# An antibody Fv against a FeoA-like domain

A serine in a target loop sits at the heart of this site, where the starting antibody meets it with several hydrogen bonds. The target is a ferrous iron transporter FeoA-like domain-containing protein from Planctomycetales. Every structure here is a model, and every outcome is predicted rather than measured.

Target: MVTQSRHFADLPPANPVLLTDVSAGVMARVTEIAGHCEDALRLKALGVCSGRTVQVAAAGDPLIVRVAGARVGVSARLAQQVSVVPQLAPPAAAR

Starting Fv: VH: QVQLKQSGPGLVQPSQSLSITCTVSGFSLSGSRVHWVRQSPGKGLEWLGVIFDDGTATYNTPFTSRLSINKDNSKSQVFFKMNSLQSNDTAIYYCARTSLYAPLELDYWGQGTLVTVSA VL: DILLTQSPVILSVSPGERVSFSCRASQSVYNYLHWYQQRTNGSPRLLIKYATTLVDGIPSRFSGSGSGTDFTLSINSVESEDIADYYCQQTMSRIKTFGAGTKLELK

Predicted complex (target, then binder):
Amino acid sequence: MVTQSRHFADLPPANPVLLTDVSAGVMARVTEIAGHCEDALRLKALGVCSGRTVQVAAAGDPLIVRVAGARVGVSARLAQQVSVVPQLAPPAAAR
Amino acid sequence: QVQLKQSGPGLVQPSQSLSITCTVSGFSLSGSRVHWVRQSPGKGLEWLGVIFDDGTATYNTPFTSRLSINKDNSKSQVFFKMNSLQSNDTAIYYCARTSLYAPLELDYWGQGTLVTVSA
Amino acid sequence: DILLTQSPVILSVSPGERVSFSCRASQSVYNYLHWYQQRTNGSPRLLIKYATTLVDGIPSRFSGSGSGTDFTLSINSVESEDIADYYCQQTMSRIKTFGAGTKLELK
Repeated sequence: MVTQSRHFADLPPANPVLLTDVSAGVMARVTEIAGHCEDALRLKALGVCSGRTVQVAAAGDPLIVRVAGARVGVSARLAQQVSVVPQLAPPAAAR
Repeated sequence: QVQLKQSGPGLVQPSQSLSITCTVSGFSLSGSRVHWVRQSPGKGLEWLGVIFDDGTATYNTPFTSRLSINKDNSKSQVFFKMNSLQSNDTAIYYCARTSLYAPLELDYWGQGTLVTVSA
Repeated sequence: DILLTQSPVILSVSPGERVSFSCRASQSVYNYLHWYQQRTNGSPRLLIKYATTLVDGIPSRFSGSGSGTDFTLSINSVESEDIADYYCQQTMSRIKTFGAGTKLELK
């Protein structure tokens, strides 16, 4: 069945970026984790896996990422393995 | 009311250092972020860096080797220091904060500090 | 870096006219695009956040539209106090960038 995946993949043209290149405060969805199995397992243990929504909370090394309600530190080396697609900021935050 | 007040204007000789203090009131530095932006005839508005609520700072790529941003939460002060100034660093320098609830837009700005680097 | 191209460089209009300011991004910035006003000798003033959201205290004659790469700031009836420079800023990227600005002047 292909119907549901189109809502997450197709809205903006595909411009995945590295997690390290996104502003602190931007919401983004993880699309791909590159590199070795060990790095993917470390990222998954932190909650960073394909399909997950993350927010960069603070830039640097480590990168502080908000995921599943928790703030976690991701080394800059590991964060460079993570491709994301930014999401639209919600208009209700404006008030 | 939210306010950012900057230390006064400066004349700087080439290769010297620039220091600006941004004193804030009406909000807490421990729960907010302060950005630095400069404005020059050559490059317009240019983002320089940010200091986060936890005291870590990040900088725009051309400035990583010569820019340092620090703060003292108890004094409500953010300190901007840039080394090795040249004439093309002549600009108005601003501190500005992000909203406490939306950390991307710069909702309050300091009055600006004119910095002139002699030719 | 993401380039923001503002056009035109100068807008000359009569009071009461509608005016539109264009900002085009070199790649999608989604809705992470903000508009600022700067009067002569003043600091920038936030007008519109997240492309379309009017900031509290800004007159309702200001509006913003667009997403992705093409953005518009509009004033539906220009007043003399609106004489200023107008800048767009993107905050999608870790490295924030501004457009070069559009100057609004009255004829």

H: and L: mark the antibody's heavy and light chains, each numbered sequentially; unprefixed residues, such as that serine, S23, are the target's. Each variant is made from and compared with the incumbent, the best design so far.

## H:R33F

H:R33 in CDR-H1 hydrogen-bonds to the backbone of A57. What happens with phenylalanine there?

The substitution is predicted to improve binding and is kept. The ring only grazes A57, so this small, nonpolar patch may simply prefer an uncharged neighbour.

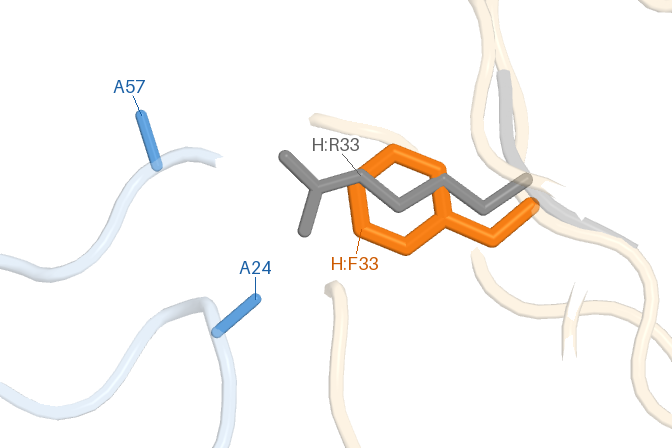
H:R33F beside A24 and A57, with the old side chain gray, the new one orange and target residues blue. Throughout, dashed lines are the polar contacts of just the one model drawn; the text follows the consensus of the predictions, so the two can differ.

## H:F52Y/H:Y101I/L:S93M

H:F52 rests on A24 and A59, H:Y101 brushes A93 and R95, and the L:S93 backbone bonds to S23. How does replacing all three fare?

Affinity is expected to rise greatly, making this the incumbent. H:Y52 lies against A58 and A59, while H:I101 has no stable contact. L:M93 keeps the S23 bond and reaches V17 and D21, and L:M92 gains another backbone bond to S23. Methionine's longer, nonpolar side chain plausibly helps, though no substitution is isolated.

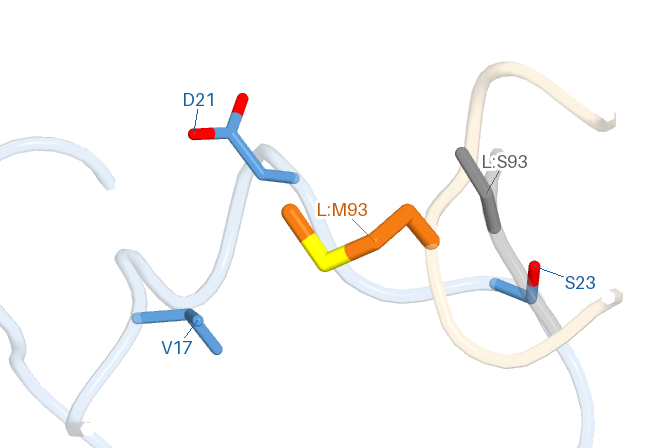
L:S93M with V17, D21 and S23.

## H:T58S/L:S28Q/L:Y30K

H:T58 contacts A59, L:S28 skims N15, and L:Y30 leans on P86 and L88. What follows from serine, glutamine and lysine?

The variant is predicted to impair binding severely and cannot be placed reliably on the target. Lysine may be a poor substitute for a ring against proline and leucine.

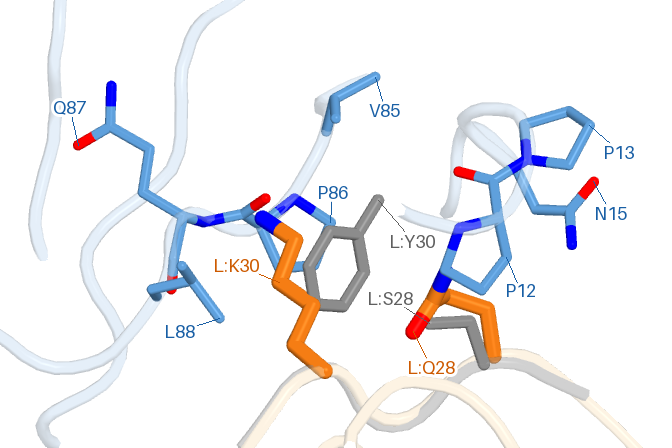
L:Y30K and L:S28Q, laid onto the incumbent's pose, near N15, P86 and L88.

## H:F33P/L:N31T/L:Y32S

H:F33 lightly touches A24 and A57. In CDR-L1, L:N31 contacts L88 and A89 and bonds to the A89 backbone; L:Y32 contacts V26 and A89 and bonds to the Q87 backbone. What does this trio do?

It is expected to reduce affinity sharply. No dependable complex emerges, perhaps because serine leaves the ring's space empty or proline strains CDR-H1.

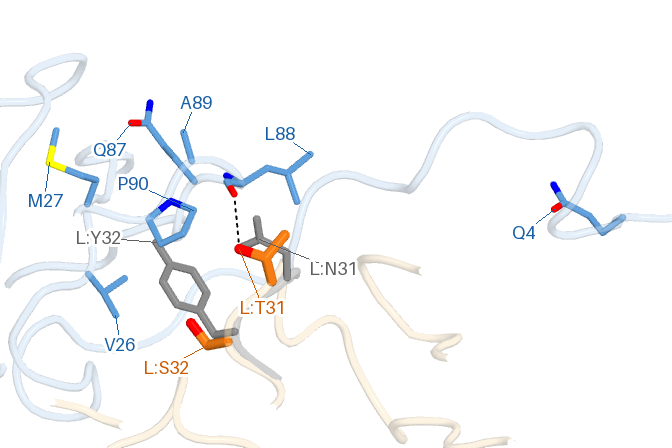
L:N31T and L:Y32S near V26, Q87, L88 and A89.

## L:S28T/L:Y30V/L:K96D

L:S28 is near N15, L:Y30 covers P86 and L88, and L:K96 hydrogen-bonds to S23. How do threonine, valine and aspartate compare?

Together they are predicted to impair binding. L:T28 meets A14, L:V30 retains both partners, and a few contacts appear elsewhere, but L:D96 hardly reaches S23. That lost bond is one possible cause.

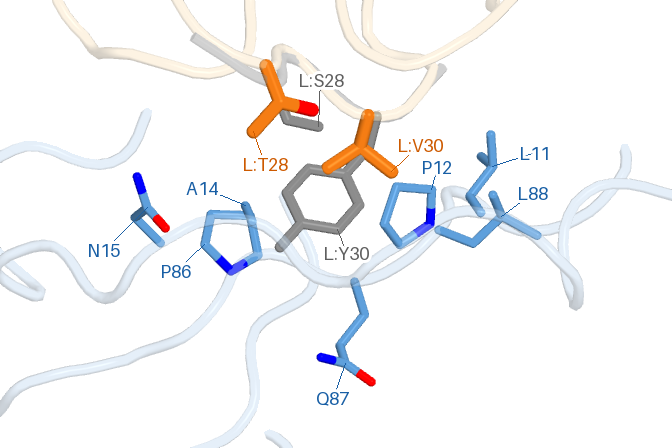
L:Y30V and L:S28T near A14, N15, P86 and L88.

## L:Y32L

L:Y32 sits against V26 and A89, bonded to the Q87 backbone. What if it alone becomes leucine?

Expected affinity falls steeply. Leucine touches V26 and P86 but lacks the Q87 bond, and L:N31 and L:Y50 both lose A89. A branched side chain may support this stretch of target less well than a flat ring.

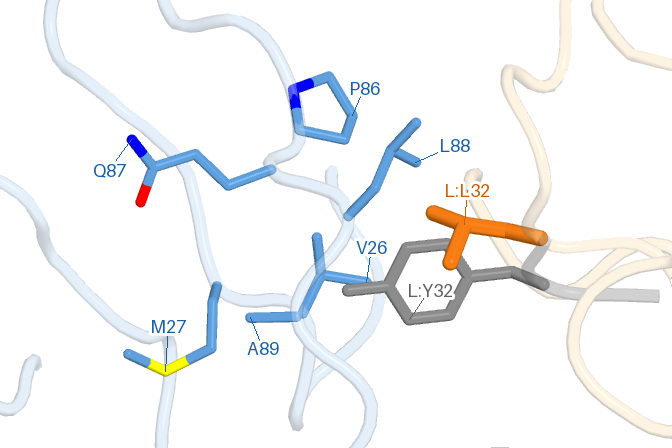
L:Y32L among V26, P86, Q87 and A89.

## H:Y52F/L:N31S/L:Y32W

H:Y52 covers A58 and A59, while L:N31 and L:Y32 engage V26 and Q87–A89. What comes of exchanging both rings and shortening the asparagine?

This is predicted to impair binding heavily, and the model finds no convincing arrangement. Tryptophan may be too bulky, though the other substitutions could be responsible.

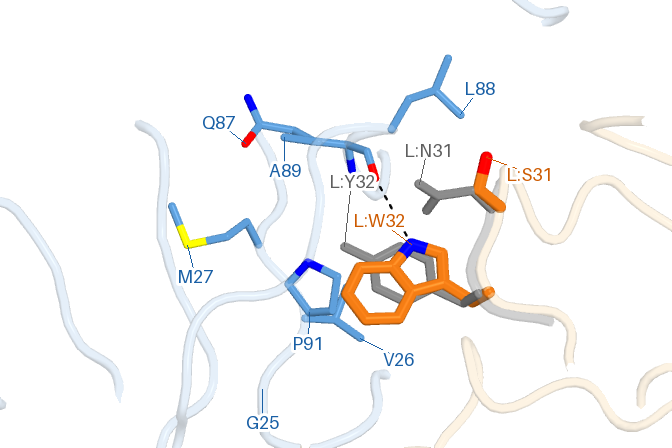
L:Y32W and L:N31S near V26, Q87, L88 and A89.

## H:T58S/L:Y30I/L:Y32K

H:T58 touches A59, and the two CDR-L1 tyrosines cover V26 and P86–A89. How do serine, isoleucine and lysine serve instead?

A large loss of affinity is expected. The placement is uncertain, but removing both rings and bringing a charge near V26 probably suits this largely nonpolar surface poorly.

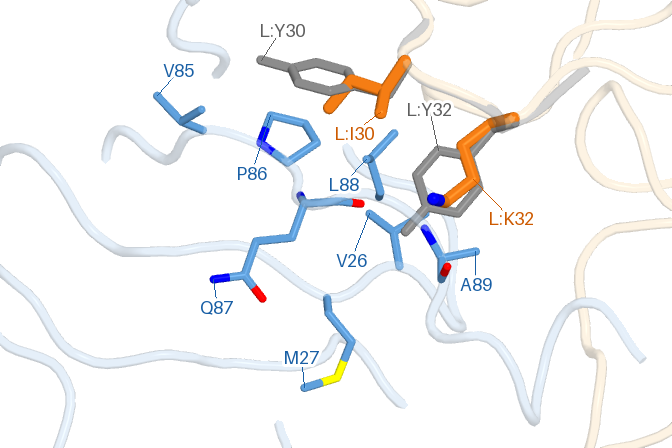
L:Y30I and L:Y32K, overlaid on the incumbent's pose, near V26, P86 and L88.

## L:Y30F/L:N31Q/L:K49R

L:Y30 contacts P86 and L88, L:N31 holds L88 and A89, and framework residue L:K49 lies against R95, bonding to its backbone. What do three conservative substitutions bring?

They are predicted to impair binding markedly. L:F30 contacts V85 and P86, L:Q31 bonds to the L88 backbone instead of A89, and L:R49 loses R95. Even similar side chains may loosen the hold on the target's tail.

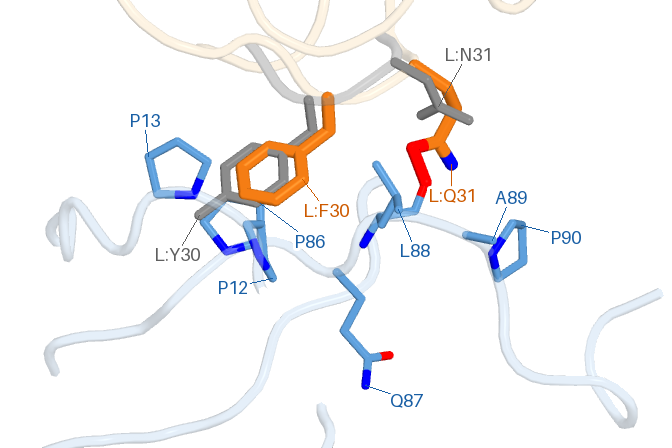
L:Y30F and L:N31Q near P86, L88 and A89.

## L:N31I/L:Y32F/L:K96S

The original side chains hydrogen-bond to A89, Q87 and S23, respectively. What is the effect of replacing them?

The variant is expected to reduce affinity greatly. L:I31 touches only L88, L:F32 meets V26 and P86, L:S96 loses the target, and L:Y50 leaves A89. Losing three side-chain bonds may outweigh a new backbone bond from L:R94 to S23.

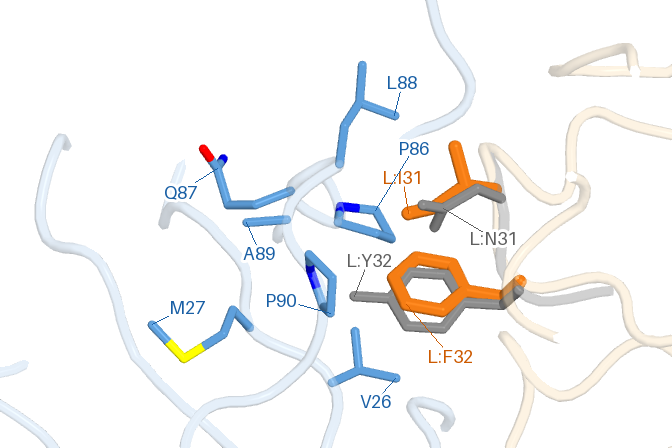
L:Y32F and L:N31I near V26, P86, L88 and A89.

## L:N31Y/L:Y32S/L:Y50S

All three original residues touch A89, and L:Y50 in CDR-L2 also reaches A93 and A94. What happens when two tyrosines go and another arrives?

Predicted binding is much weaker, with no trustworthy docking. A ring at L:31 apparently cannot replace those removed.

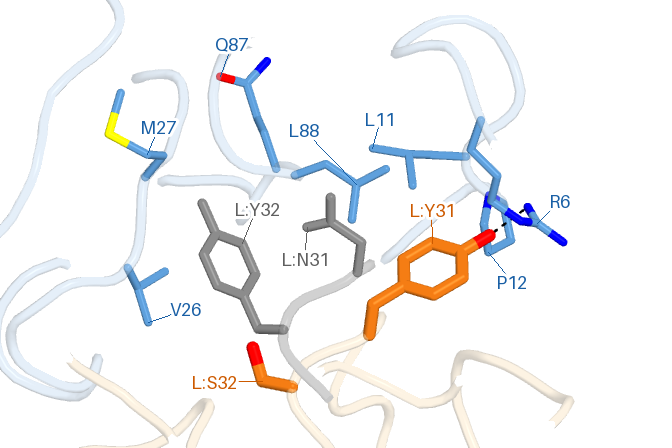
L:N31Y and L:Y32S near V26, Q87 and L88.

## L:Y32F/L:M92L/L:R94K

L:Y32 engages V26, Q87 and A89. In CDR-L3, L:M92 touches P86 and bonds to S23 through its backbone, while L:R94 bonds to T20 and D21 and touches A59. How does this combination perform?

It is expected to enhance affinity and becomes the incumbent. The binder shifts: L:K94 keeps arginine's contacts and adds packing against T20 and a backbone bond to S23, while H:T58 gains a bond to the A59 backbone. L:L92 preserves methionine's contacts, L:F32 meets V26 and P86, and L:N31 loses A89.

A closer CDR-L3 fit may explain the gain, though the credit cannot be divided. The Q87 bond is evidently dispensable here, suggesting that L:Y32L suffered from losing the ring.

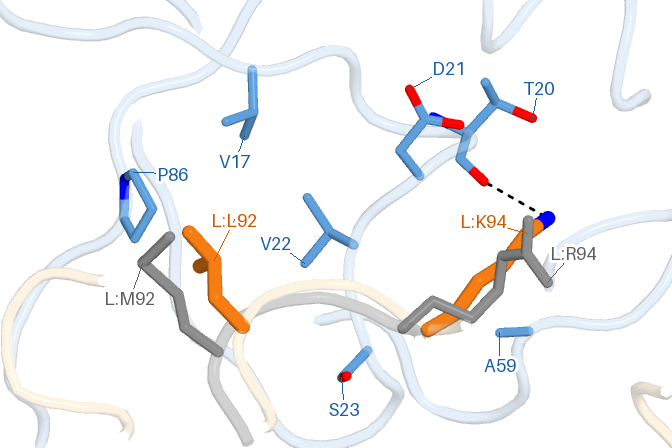
L:R94K and L:M92L with T20, D21, S23, A59 and P86.

## L:L92F

L:L92 rests on P86, its backbone bonded to S23. What does a larger side chain do?

Phenylalanine is predicted to impair binding. It adds V17 and V22 contacts, but L:K94 loses its S23 bond, so the extra bulk may displace the loop.

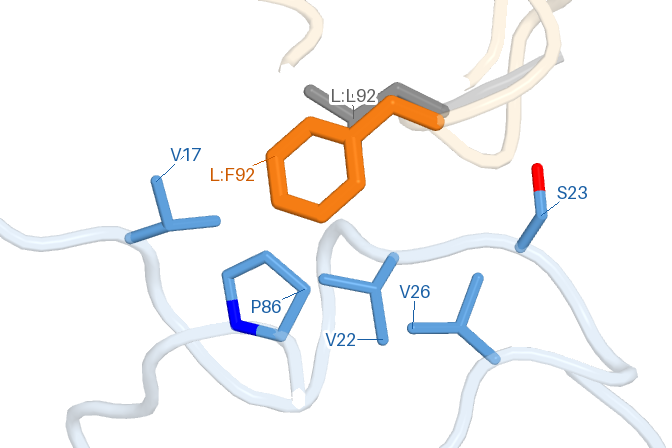
L:L92F among V17, V22, S23 and P86.

## H:I101K/L:M93S/L:K94V

H:I101 grazes A92, L:M93 covers V17 and D21, and L:K94 bonds to T20, D21 and S23. How do lysine, serine and valine fare?

They are expected to reduce affinity drastically. The binder moves, and H:K101 makes no lasting contact. L:S93 keeps only its S23 bond; L:V94 touches V22 and retains D21 and A59 but loses the T20 and S23 bonds. Both CDR-L3 side chains are probably too short.

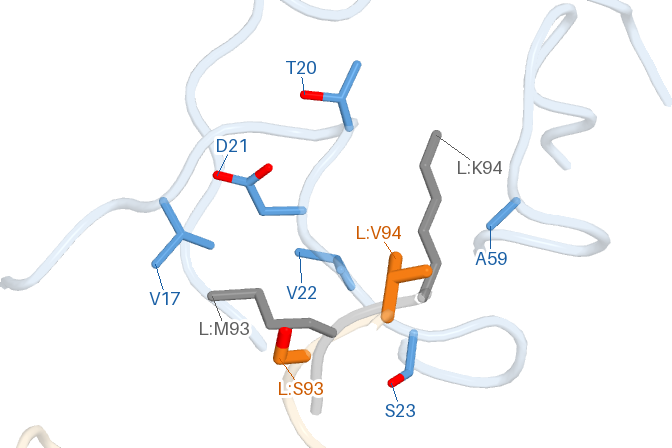
L:K94V and L:M93S near V17, T20, D21 and S23.

## H:L100K

H:L100 in CDR-H3 has no consistent target contact. What does lysine change?

The substitution is predicted to impair binding. Lysine makes no stable contact either, so the contacts offer no explanation.

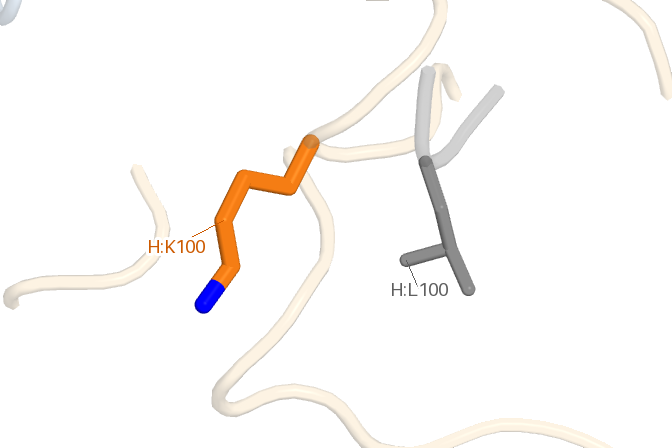
H:L100K, with no target residue close enough to draw.

## What this target wants

The best design combines H:R33F, H:F52Y/H:Y101I/L:S93M and L:Y32F/L:M92L/L:R94K. Its interface is modelled confidently, and it is predicted to bind far better than the start.

Final Fv: VH: QVQLKQSGPGLVQPSQSLSITCTVSGFSLSGSFVHWVRQSPGKGLEWLGVIYDDGTATYNTPFTSRLSINKDNSKSQVFFKMNSLQSNDTAIYYCARTSLIAPLELDYWGQGTLVTVSA VL: DILLTQSPVILSVSPGERVSFSCRASQSVYNFLHWYQQRTNGSPRLLIKYATTLVDGIPSRFSGSGSGTDFTLSINSVESEDIADYYCQQTLMKIKTFGAGTKLELK

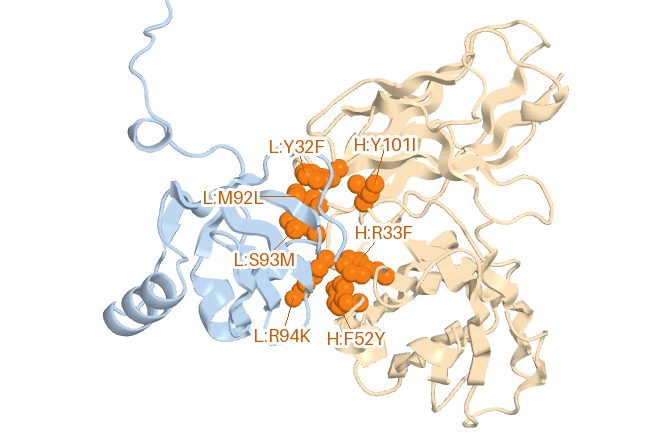
The final complex, with the target pale blue, the binder pale orange and side chains that differ from the start as orange spheres.

The predictions favor a CDR-L3 whose backbone, from L:91 to L:94, bonds to S23, supported by L:K96. They favor leucine at L:92 against P86, methionine at L:93 over V17 and D21, and lysine at L:94 reaching T20. In CDR-L1, they favor tyrosine at L:30 by P86, asparagine at L:31 by L88, and phenylalanine or tyrosine at L:32 against V26. On the heavy chain, H:F33 and H:Y52 cover the alanines A24, A58 and A59, with H:T58 bonding to A59.

Single substitutions argue against arginine at H:33, leucine at L:32, phenylalanine at L:92 and lysine at H:100. Less certainly, since the evidence comes from combined substitutions, the predictions disfavor stripping the CDR-L1 rings, replacing L:N31 or L:K96, and shortening L:93 and L:94.